Engineer: The target is the nucleoside-triphosphatase THEP1 from Methanopyrus kandleri.

Target sequence: MPHNVVLTGRPGIGKTTVCLKVRNVLEEEGYTVGGIYCPEIREGGRRIGFEIVDLTEGDRYLLAREGASGPRVGRYGVFVDNLERAAESIERAVKRTDVVIVDEVGPMELKSNAFVDAVRRAADAHTPAIFVVHERSRHPVVVDLREERPDVVRFRVTLSNRDELSDRILEHVLEWLEER

Starting nanobody sequence: EVQLVESGGGLVQAGGSLRLSCAASGFTDSRGVMYWYRQAPGKQRVVVASISVGGITNYSNSVKGRFTISRDNAKNTVYLQMNSLKPEDTAVYYCARTGIVGVGNELHWGQGTQVTVSS

A model of the two together, with the target as the first chain:
């Protein structure tokens, strides 16, 4: 029986918005939602970096920035210590919340082995999980989620479906929560 | 409207200390990350330190062990304690904070304060 949702789609298509709509409905129904999402930081319309928002603990901190030291993805330096914090938060959410969101499993997040391990454990756990994964990455954990695992319901977010996907995701997640 | 007002810059001899302050106002959220950046003459503006509302800090390698960022959430104020100052720390220091609007983040800047470290 599936217990994971995986979302793909082009950057900026609305994947995070779909996840947050799902979270809001689950919380209104009395469920707890943990995990992380990674919004952009913009300056006058230009993307200059990314944050990690910790849905489990309620804090937010740097993922990557222009001009930062650390391993690079494109023009951004990645804050690997903060990905280690995010990994720990994902693992706690698996144990302590009703639903886990991980948005996104992509090139920056993949710089941390602890993050990769946390993603794998979240996918293997019984706790319902929603992953946003990079559309083109060939990293084994991403390929497994995007293409291979049998315990996943997969959606590609498009302009034509993004307004209704939160309802479809909720149908699955609520069913899995009722079967626990 | 949002405002960020830095103070505490000045001239100091190498080995000395300065404490920068930045008061934030006009933000509608309580969760924005606060930052210190610096821009040395002829260089790009780079992040020096950051602090979350929960106290998670990050530092550039060039300032670790010498600089300490802190914040007072009740006063919406961020501080940078700069110890063991070196001539290469000479720069305009900028306070910055993200403002949260729905899913997105927009970075807002202060006017900057000059720090000059003489040898």
């Amino acid at each position: 029986m599936p217990h994971n949702v995986v979302l793909t789609g082009r950057p900026g298509i609305g994947k995070t918005t779909v996840c947050l709509k799902v979270r809001n409905v689950l919380e209104e129904e009395g469920y707890t939602v943990g995990g992380i999402y990674c919004p952009e930081i913009r300056e006058g319309g230009r993307r200059i970096g990314f944050e990690i928002v910790d849905l489990t603990e309620g804090d937010r901190y740097l993922l990557a920035r222009e001009g930062a030291s650390g391993p690079r993805v494109g023009r951004y330096g990645v804050f690997v210590d903060n990905l280690e914090r995010a990994a720990e938060s994902i693992e706690r959410a698996v144990k302590r919340t009703d639903v886990v969101i991980v948005d996104e499993v992509g090139p920056m997040e993949l710089k941390s082995n602890a993050f990769v391990d946390a993603v794998r454990r979240a996918a293997d756990a019984h706790t319902p999980a929603i992953f946003v994964v990079h559309e083109r990455s060939r990293h084994p954990v991403v390929v497994d989620l995007r293409e291979e695992r049998p315990d996943v319901v997969r959606f590609r977010v498009t302009l034509s479906n993004r307004d209704e996907l939160s309802d479809r995701i909720l149908e699955h997640v609520l069913e899995w929560l009722e079967e626990r | 409207e949002v405002q960020l007002v830095e103070s505490g810059g000045g001239l100091v001899q190498a080995g000395g200390s300065l404490r920068l302050s930045c008061a934030a106002s006009g933000f509608t959220d309580s969760r924005g990350v606060m930052y210190w950046y610096r821009q040395a003459p002829g260089k790009q503006r780079v992040v020096v330190a950051s602090i979350s509302v929960g106290g998670i800090t990050n530092y550039s390698n060039s300032v670790k062990g010498r600089f300490t960022i802190s914040r007072d959430n009740a006063k919406n104020t961020v501080y940078l304690q700069m110890n063991s100052l070196k001539p290469e720390d000479t720069a305009v220091y900028y306070c910055a904070r993200t403002g949260i609007v729905g899913v997105g983040n927009e970075l807002h800047w202060g006017q900057g304060t000059q720090v000059t470290v003489s040898s």

None of these binders has been made or tested; all structures and binding effects are predictions.

Numbering sequentially along each chain, what does S50L/V53H/T98N do in the nanobody's CDR2 and CDR3?

Analyst: Predicted binding is far weaker. In the starting design, S50 only grazes target L62, V53 grazes target D59, and T98 lies near target I41 and E51. The variant has no reliable pose, so its new contacts are unknown. The start remains the parent sequence.

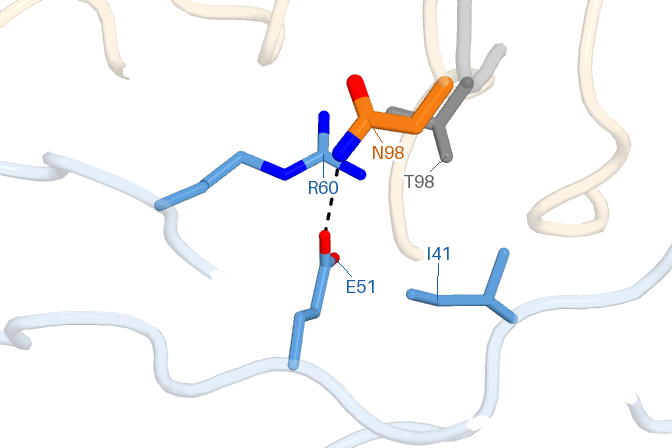
T98N is shown near target I41, E51 and R60, with the old side chain gray, the new one orange and target residues blue. Only one of the repeated predictions is pictured each time, with dashes for its possible hydrogen bonds; the discussion ignores those that don't recur across predictions.

Engineer: What about S50M/V53Y, both in CDR2?

Analyst: The calculation strongly disfavors the pair. M50 now rests against target L62, and the Y53 backbone hydrogen-bonds to target D59, where the old residues made only glancing contact. These added contacts don't explain the loss.

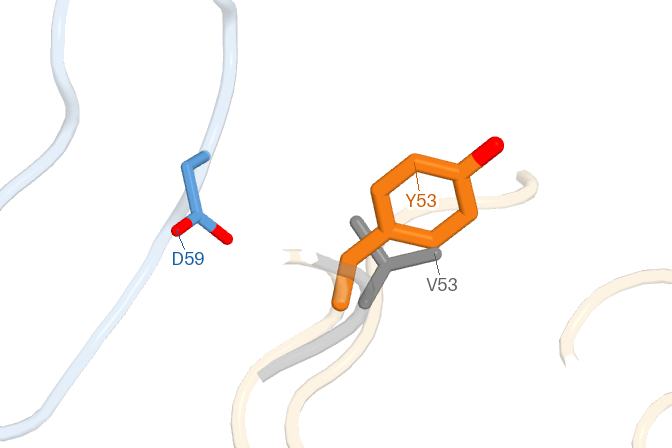
V53Y is shown beside target D59.

Engineer: How does V53D/I100D/N105H fare?

Analyst: Much weaker binding is predicted, with no dependable pose. In the parent's CDR3, I100 lies against target R60, while N105 hydrogen-bonds to target E51, R60 and the backbone of E40 and R42. Histidine may disturb that network, and aspartate at 53 could be repelled by target D59.

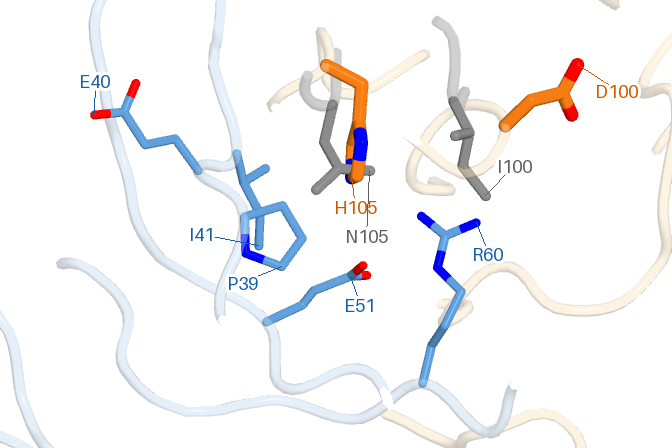
N105H and I100D are shown with target P39, E40, I41, E51 and R60.

Engineer: And V53A/I100F/N105F, at the same positions?

Analyst: The calculation heavily disfavors this too. F105 bonds to the target backbone and contacts target P39, E51, V53 and R60, but cannot make asparagine's side-chain hydrogen bonds. F100 finds no steady partner, while the A53 backbone bonds to target D59. New salt bridges from CDR1 don't rescue the variant, and no single mutation can be blamed.

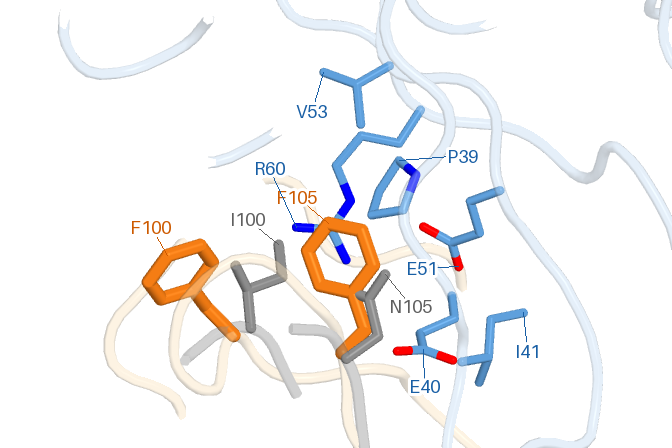
N105F and I100F are shown with target P39, E40, I41, E51, V53 and R60.

Engineer: What happens with I56E/T98F/V103Y?

Analyst: Predicted binding falls sharply, and the placement is uncertain. I56 in CDR2 normally sits against target Y61 and R85, packing that glutamate may not reproduce. The CDR3 mutations put large rings where T98 and V103 only skim the target, and there may be too little room.

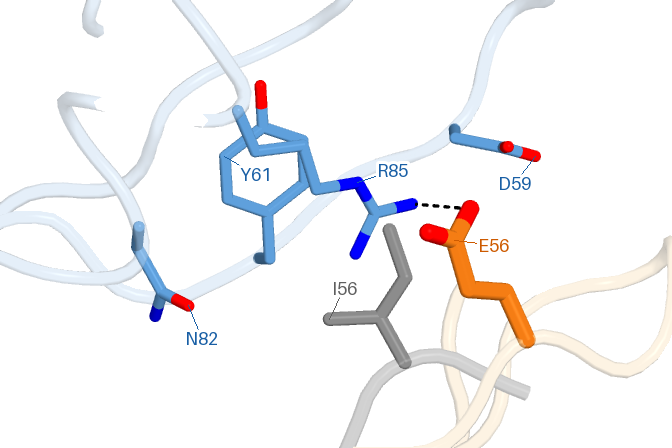
I56E is shown with target D59, Y61, N82 and R85.

Engineer: How does G54R/I56Y/V103L compare with the parent sequence?

Analyst: It is far weaker in the prediction. R54 trades glycine's backbone hydrogen bond to target D59 for packing there and a salt bridge with target E57. Y56 keeps target R85 but loses Y61, and L103 settles against target helix residues T16 and T17. The lost CDR2 contacts may matter more than the gains.

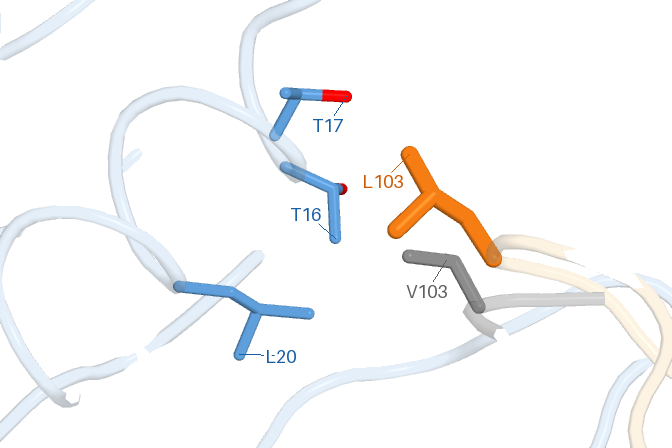
V103L is shown with target T16, T17 and L20.

Engineer: What is the result for N58K/T98R/V103K?

Analyst: The calculation disfavors it by a wide margin and gives no trustworthy pose. The parent's N58, in CDR2, touches target F79 and hydrogen-bonds to target N82. All the replacements are long and positive, and arginine at 98 might sit poorly near target R60.

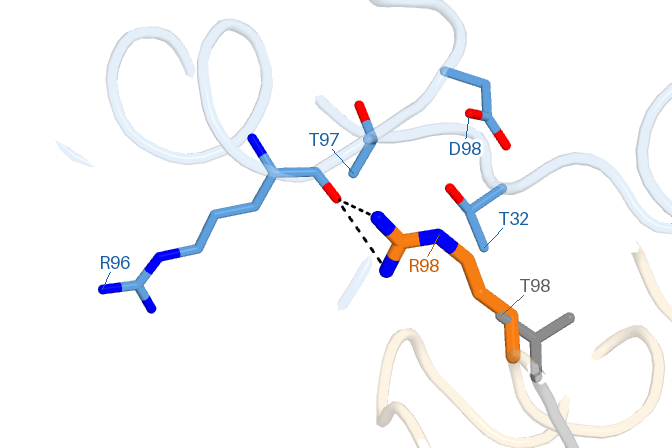
T98R is shown with target T32, R96, T97 and D98, with the parent overlaid on the variant's pose.

Engineer: And N58W/I100S/E106G?

Analyst: Binding is expected to be much weaker. No clear pose emerges, but the parent shows what is at risk. Serine offers less surface to target R60 than I100 does, and glycine removes the side chain of E106, a residue that meets target E43 and the G44 backbone. Tryptophan may also crowd target F79.

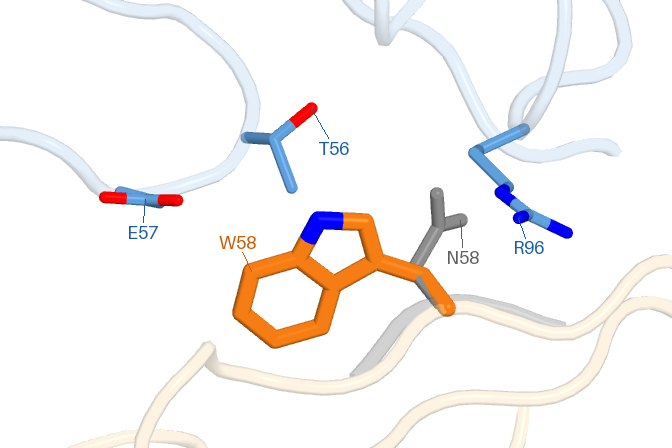
N58W is shown with target T56, E57 and R96, with the parent overlaid on the variant's pose.

Engineer: R31Y/I56R/N105Q changes a residue in each CDR. What follows?

Analyst: A large drop in predicted binding, without a settled pose. The mutations replace R31, which bonds to the backbone of target G58, along with the nonpolar I56 and the hydrogen-bonding N105. Glutamine keeps the amide, though its extra carbon could misalign it with target E51 and R60.

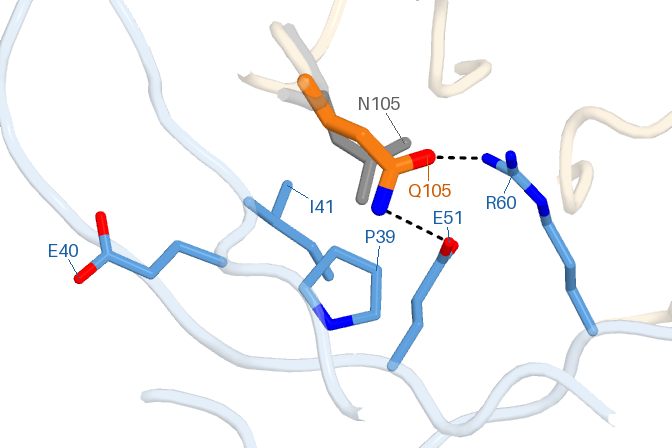
N105Q is shown with target P39, E40, I41, E51 and R60.

Engineer: What does N58H/V103S/E106D do?

Analyst: It is strongly disfavored by the calculation, and its contacts can't be read reliably. Histidine changes the shape facing target F79 and N82, serine removes nonpolar surface near target L20, and aspartate shortens the reach toward target G44. Any of these could contribute.

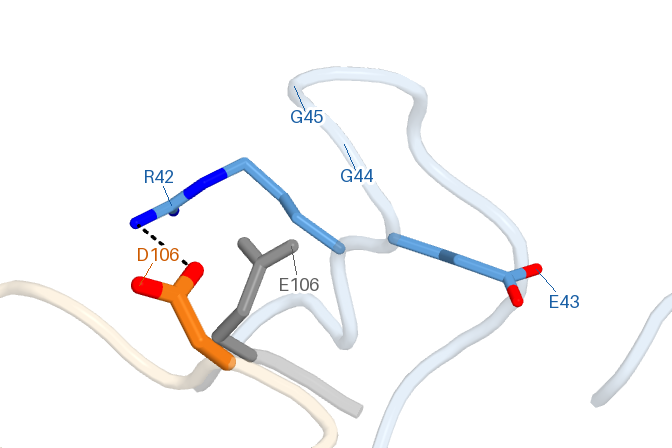
E106D is shown with target R42, E43, G44 and G45.

Engineer: How about Y35F/N58L/L107E?

Analyst: Predicted binding is far weaker, with the pose unresolved. In the parent, Y35 of CDR1 hydrogen-bonds to target E51, and N58 to target N82. Phenylalanine and leucine lack the polar groups to do so. L107 pairs with the backbone of target R42 and leans on target I48, a nonpolar neighbor unlikely to suit glutamate.

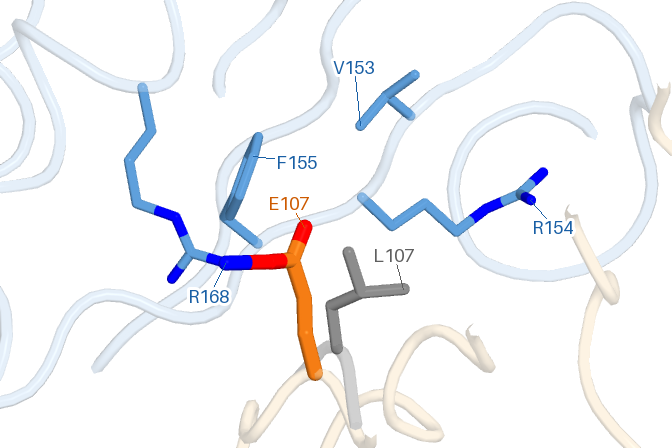
L107E is shown with target V153, R154, F155 and R168, with the parent overlaid on the variant's pose.

Engineer: What comes of R31T/N58M/N105Y?

Analyst: The calculation heavily disfavors it. Y105 hydrogen-bonds to target Y37 and R60 and stays paired with target R42, but the bonds to target E40 and E51 disappear. M58 loses target F79 and N82, T31 shifts from target G58 to R60, and binder I100 loses its packing against that arginine. The ring at 105 may be too bulky, though this round doesn't isolate it.

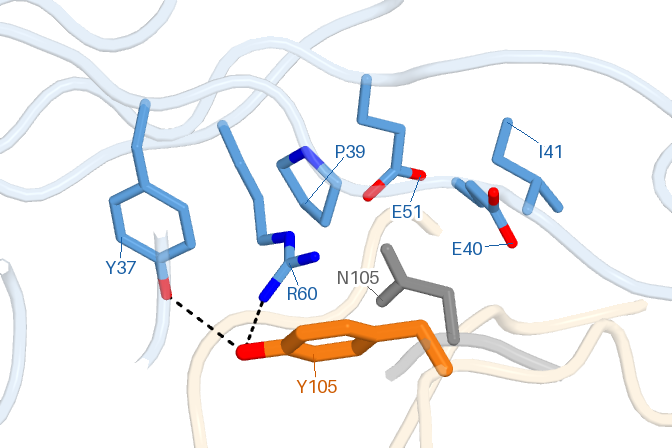
N105Y is shown with target Y37, P39, E40, I41, E51 and R60.

Engineer: And I100L/N105G, within CDR3?

Analyst: Predicted binding is weaker. G105 pairs with the backbone of target E40 and R42 but has no side chain for target E51 or R60. L100 meets that arginine through a backbone hydrogen bond in place of packing, and framework W109 loses its bond to target E43. Gains elsewhere, including a salt bridge from binder D29 to target R60, apparently don't compensate.

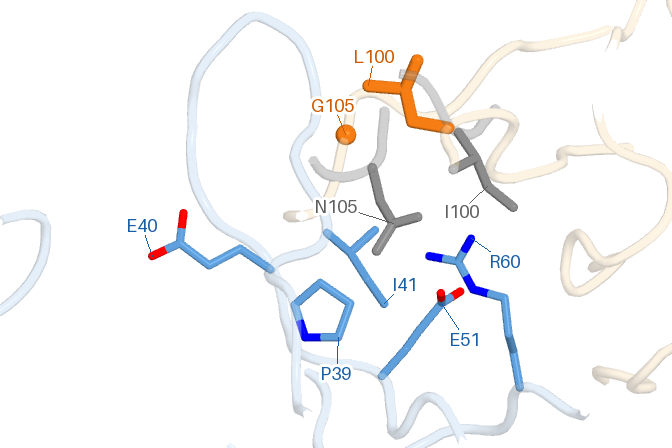
N105G and I100L are shown with target P39, E40, I41, E51 and R60.

Engineer: What is predicted for I100D/V103W?

Analyst: Much weaker predicted binding, and no credible pose. Aspartate might seem a natural partner for target R60, but every variant carrying it at 100 so far fares badly. Isoleucine's nonpolar contact may be more useful there, or tryptophan may overfill the space beside target T16, T17 and L20.

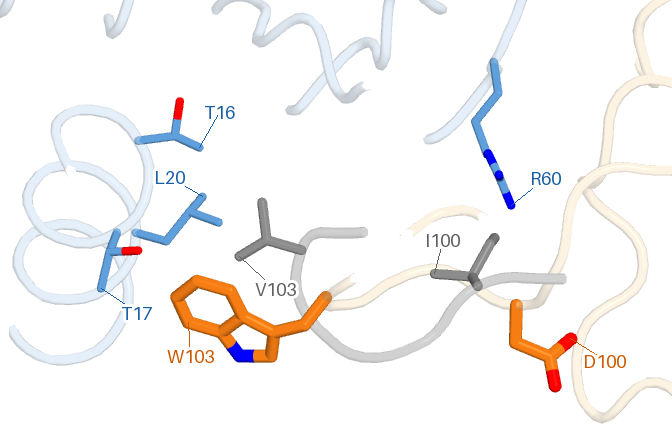
V103W and I100D are shown with target T16, T17, L20 and R60.

Engineer: How does V53N/N105K turn out?

Analyst: The calculation strongly disfavors it. Lysine at 105 could in principle pair with target E51, but it would also bring positive charge near target R60. With no firm pose, and binder V53 changed as well, the cause stays open.

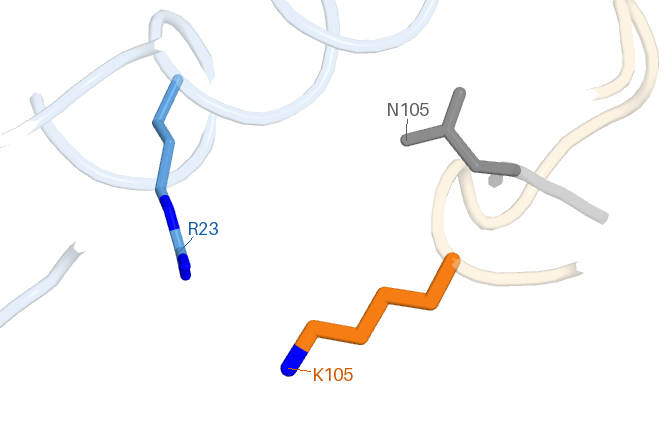
N105K is shown with target R23, with the parent overlaid on the variant's pose.

Engineer: What is the effect of Y35N/S50F/I100D?

Analyst: Predicted binding is far weaker, so the parent sequence is still the start. Asparagine at 35 is probably too short to reach target E51 and L62 as tyrosine does. Phenylalanine adds bulk where S50 only skims target L62, and aspartate again replaces the nonpolar contact with target R60. The pose is too uncertain to confirm any of these explanations.

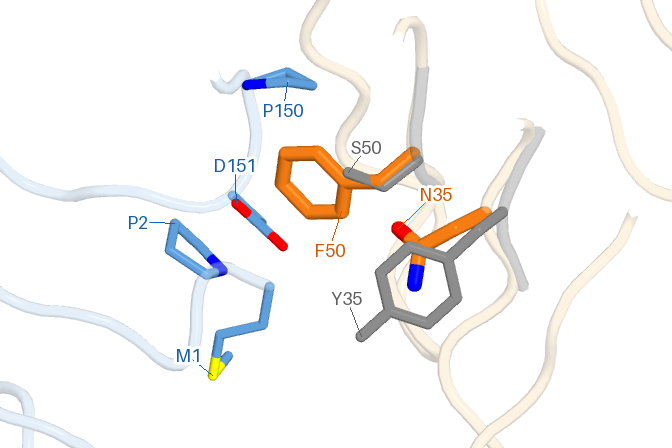
S50F and Y35N are shown with target M1, P2, P150 and D151, with the parent overlaid on the variant's pose.

Engineer: What about R31K/N105V?

Analyst: Predicted binding is stronger, and this becomes the parent sequence. V105 gives up asparagine's side-chain hydrogen bonds, yet pairs with the backbone of target E40 and R42 and nestles against target I41 and E51. A modest nonpolar side chain may suit the surface of these target strands. K31 loses the bond to target G58 and only brushes the surface. Elsewhere, binder V103 gains contact with target L20, and binder E106 with target R42. Position 105 is a plausible source of the gain, but the mutations aren't separated.

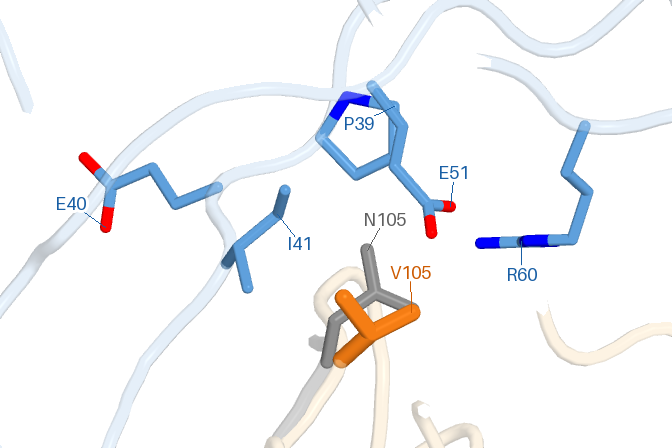
N105V is shown with target P39, E40, I41, E51 and R60.

Engineer: What does K31Y/N58D/V105L do to that parent?

Analyst: The calculation favors it, and all three mutations carry forward. L105 keeps valine's backbone pairing and its contacts with target I41 and E51, and also reaches target P39 and R60, so it may fill the site more fully. Y31 lies against target G58 and D59, where lysine made little contact. D58, nearly the same shape as asparagine, still touches target F79 and bonds to target N82.

Elsewhere in the binder, D29 gains a salt bridge with target R60, and V33 and Y35 engage target E51, while I100 and E106 lose their packing against target R60 and R42, respectively. The credit can't be assigned to one mutation.

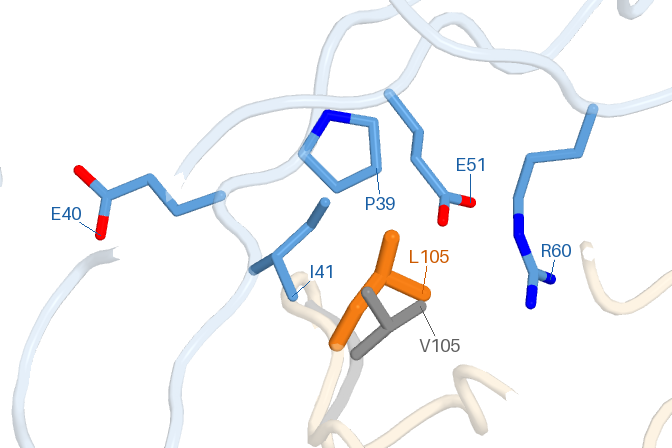
V105L is shown with target P39, E40, I41, E51 and R60.

Engineer: How does Y31K/G99E/I100F fare?

Analyst: Predicted binding is slightly stronger, and these mutations are kept. F100 spreads across target Y37, P39 and R60, whereas the parent's isoleucine only grazes R60. Phenylalanine finds no steady partner in V53A/I100F/N105F, so its fit seems to depend on its neighbors. K31 gives up tyrosine's contact with target D59 but rests on target G58 and bonds to its backbone.

E99, like the glycine it replaces, hardly meets target R60. However, a close approach between binder R97 and target R60 disappears, which may ease repulsion between their positive charges. Binder V103 loses contact with target T16 and T17, perhaps offsetting part of the gain.

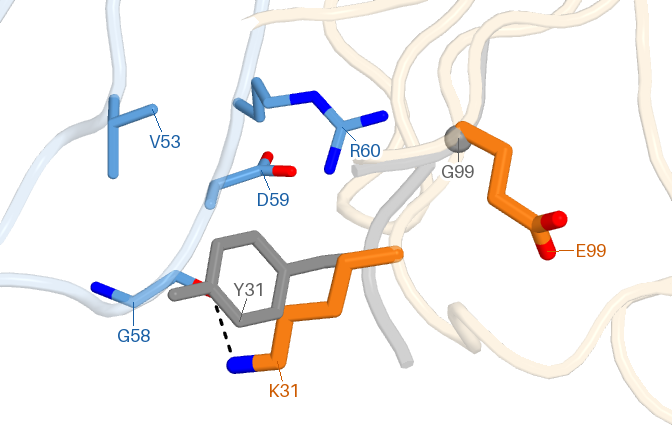
Y31K and G99E are shown with target V53, G58, D59 and R60.

Engineer: Which design comes out best overall?

Analyst: This one, which differs from the start by R31K/N58D/G99E/I100F/N105L. Its predicted binding is far stronger than the start's, and its interface is modelled with confidence.

Final nanobody sequence: EVQLVESGGGLVQAGGSLRLSCAASGFTDSKGVMYWYRQAPGKQRVVVASISVGGITDYSNSVKGRFTISRDNAKNTVYLQMNSLKPEDTAVYYCARTEFVGVGLELHWGQGTQVTVSS

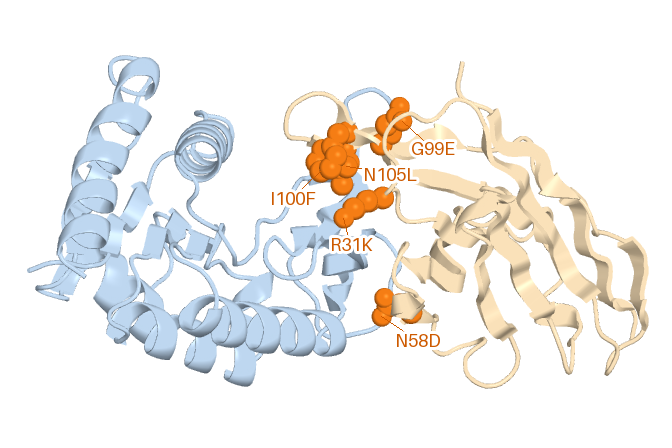
The whole final complex is shown with the target pale blue, the binder pale orange and the side chains that differ from the start as orange spheres.

Engineer: So what does this target want from a binder?

Analyst: The predictions favor a CDR3 that runs alongside a target strand, with binder 105 pairing with the backbone of target E40 and R42, and binder L107 with that of R42. They prefer a medium aliphatic side chain at 105, leucine or valine, and a nonpolar one at 100 beside target R60. In the best design, binder D29, V33 and T98 also gather around that arginine, while binder E106 and W109 hold target G44 and E43.

Elsewhere, the favored binders keep Y35 for target E51 and L62, framework Y37 for target R65, small S52 and G54 for target D59, and I56 for target Y61 and R85. Binder 58 is asparagine or aspartate, short and polar for target N82, while 31 accepts lysine or tyrosine.

The calculation disfavors variants with rings, long polar side chains or glycine at 105, aspartate or serine at 100, charge at 56 or 107, larger residues at 50 or 58, or replacements of binder Y35, V53, T98, V103 or E106. Because every round combines mutations, these are trends among combinations, and none is a verdict on a single substitution.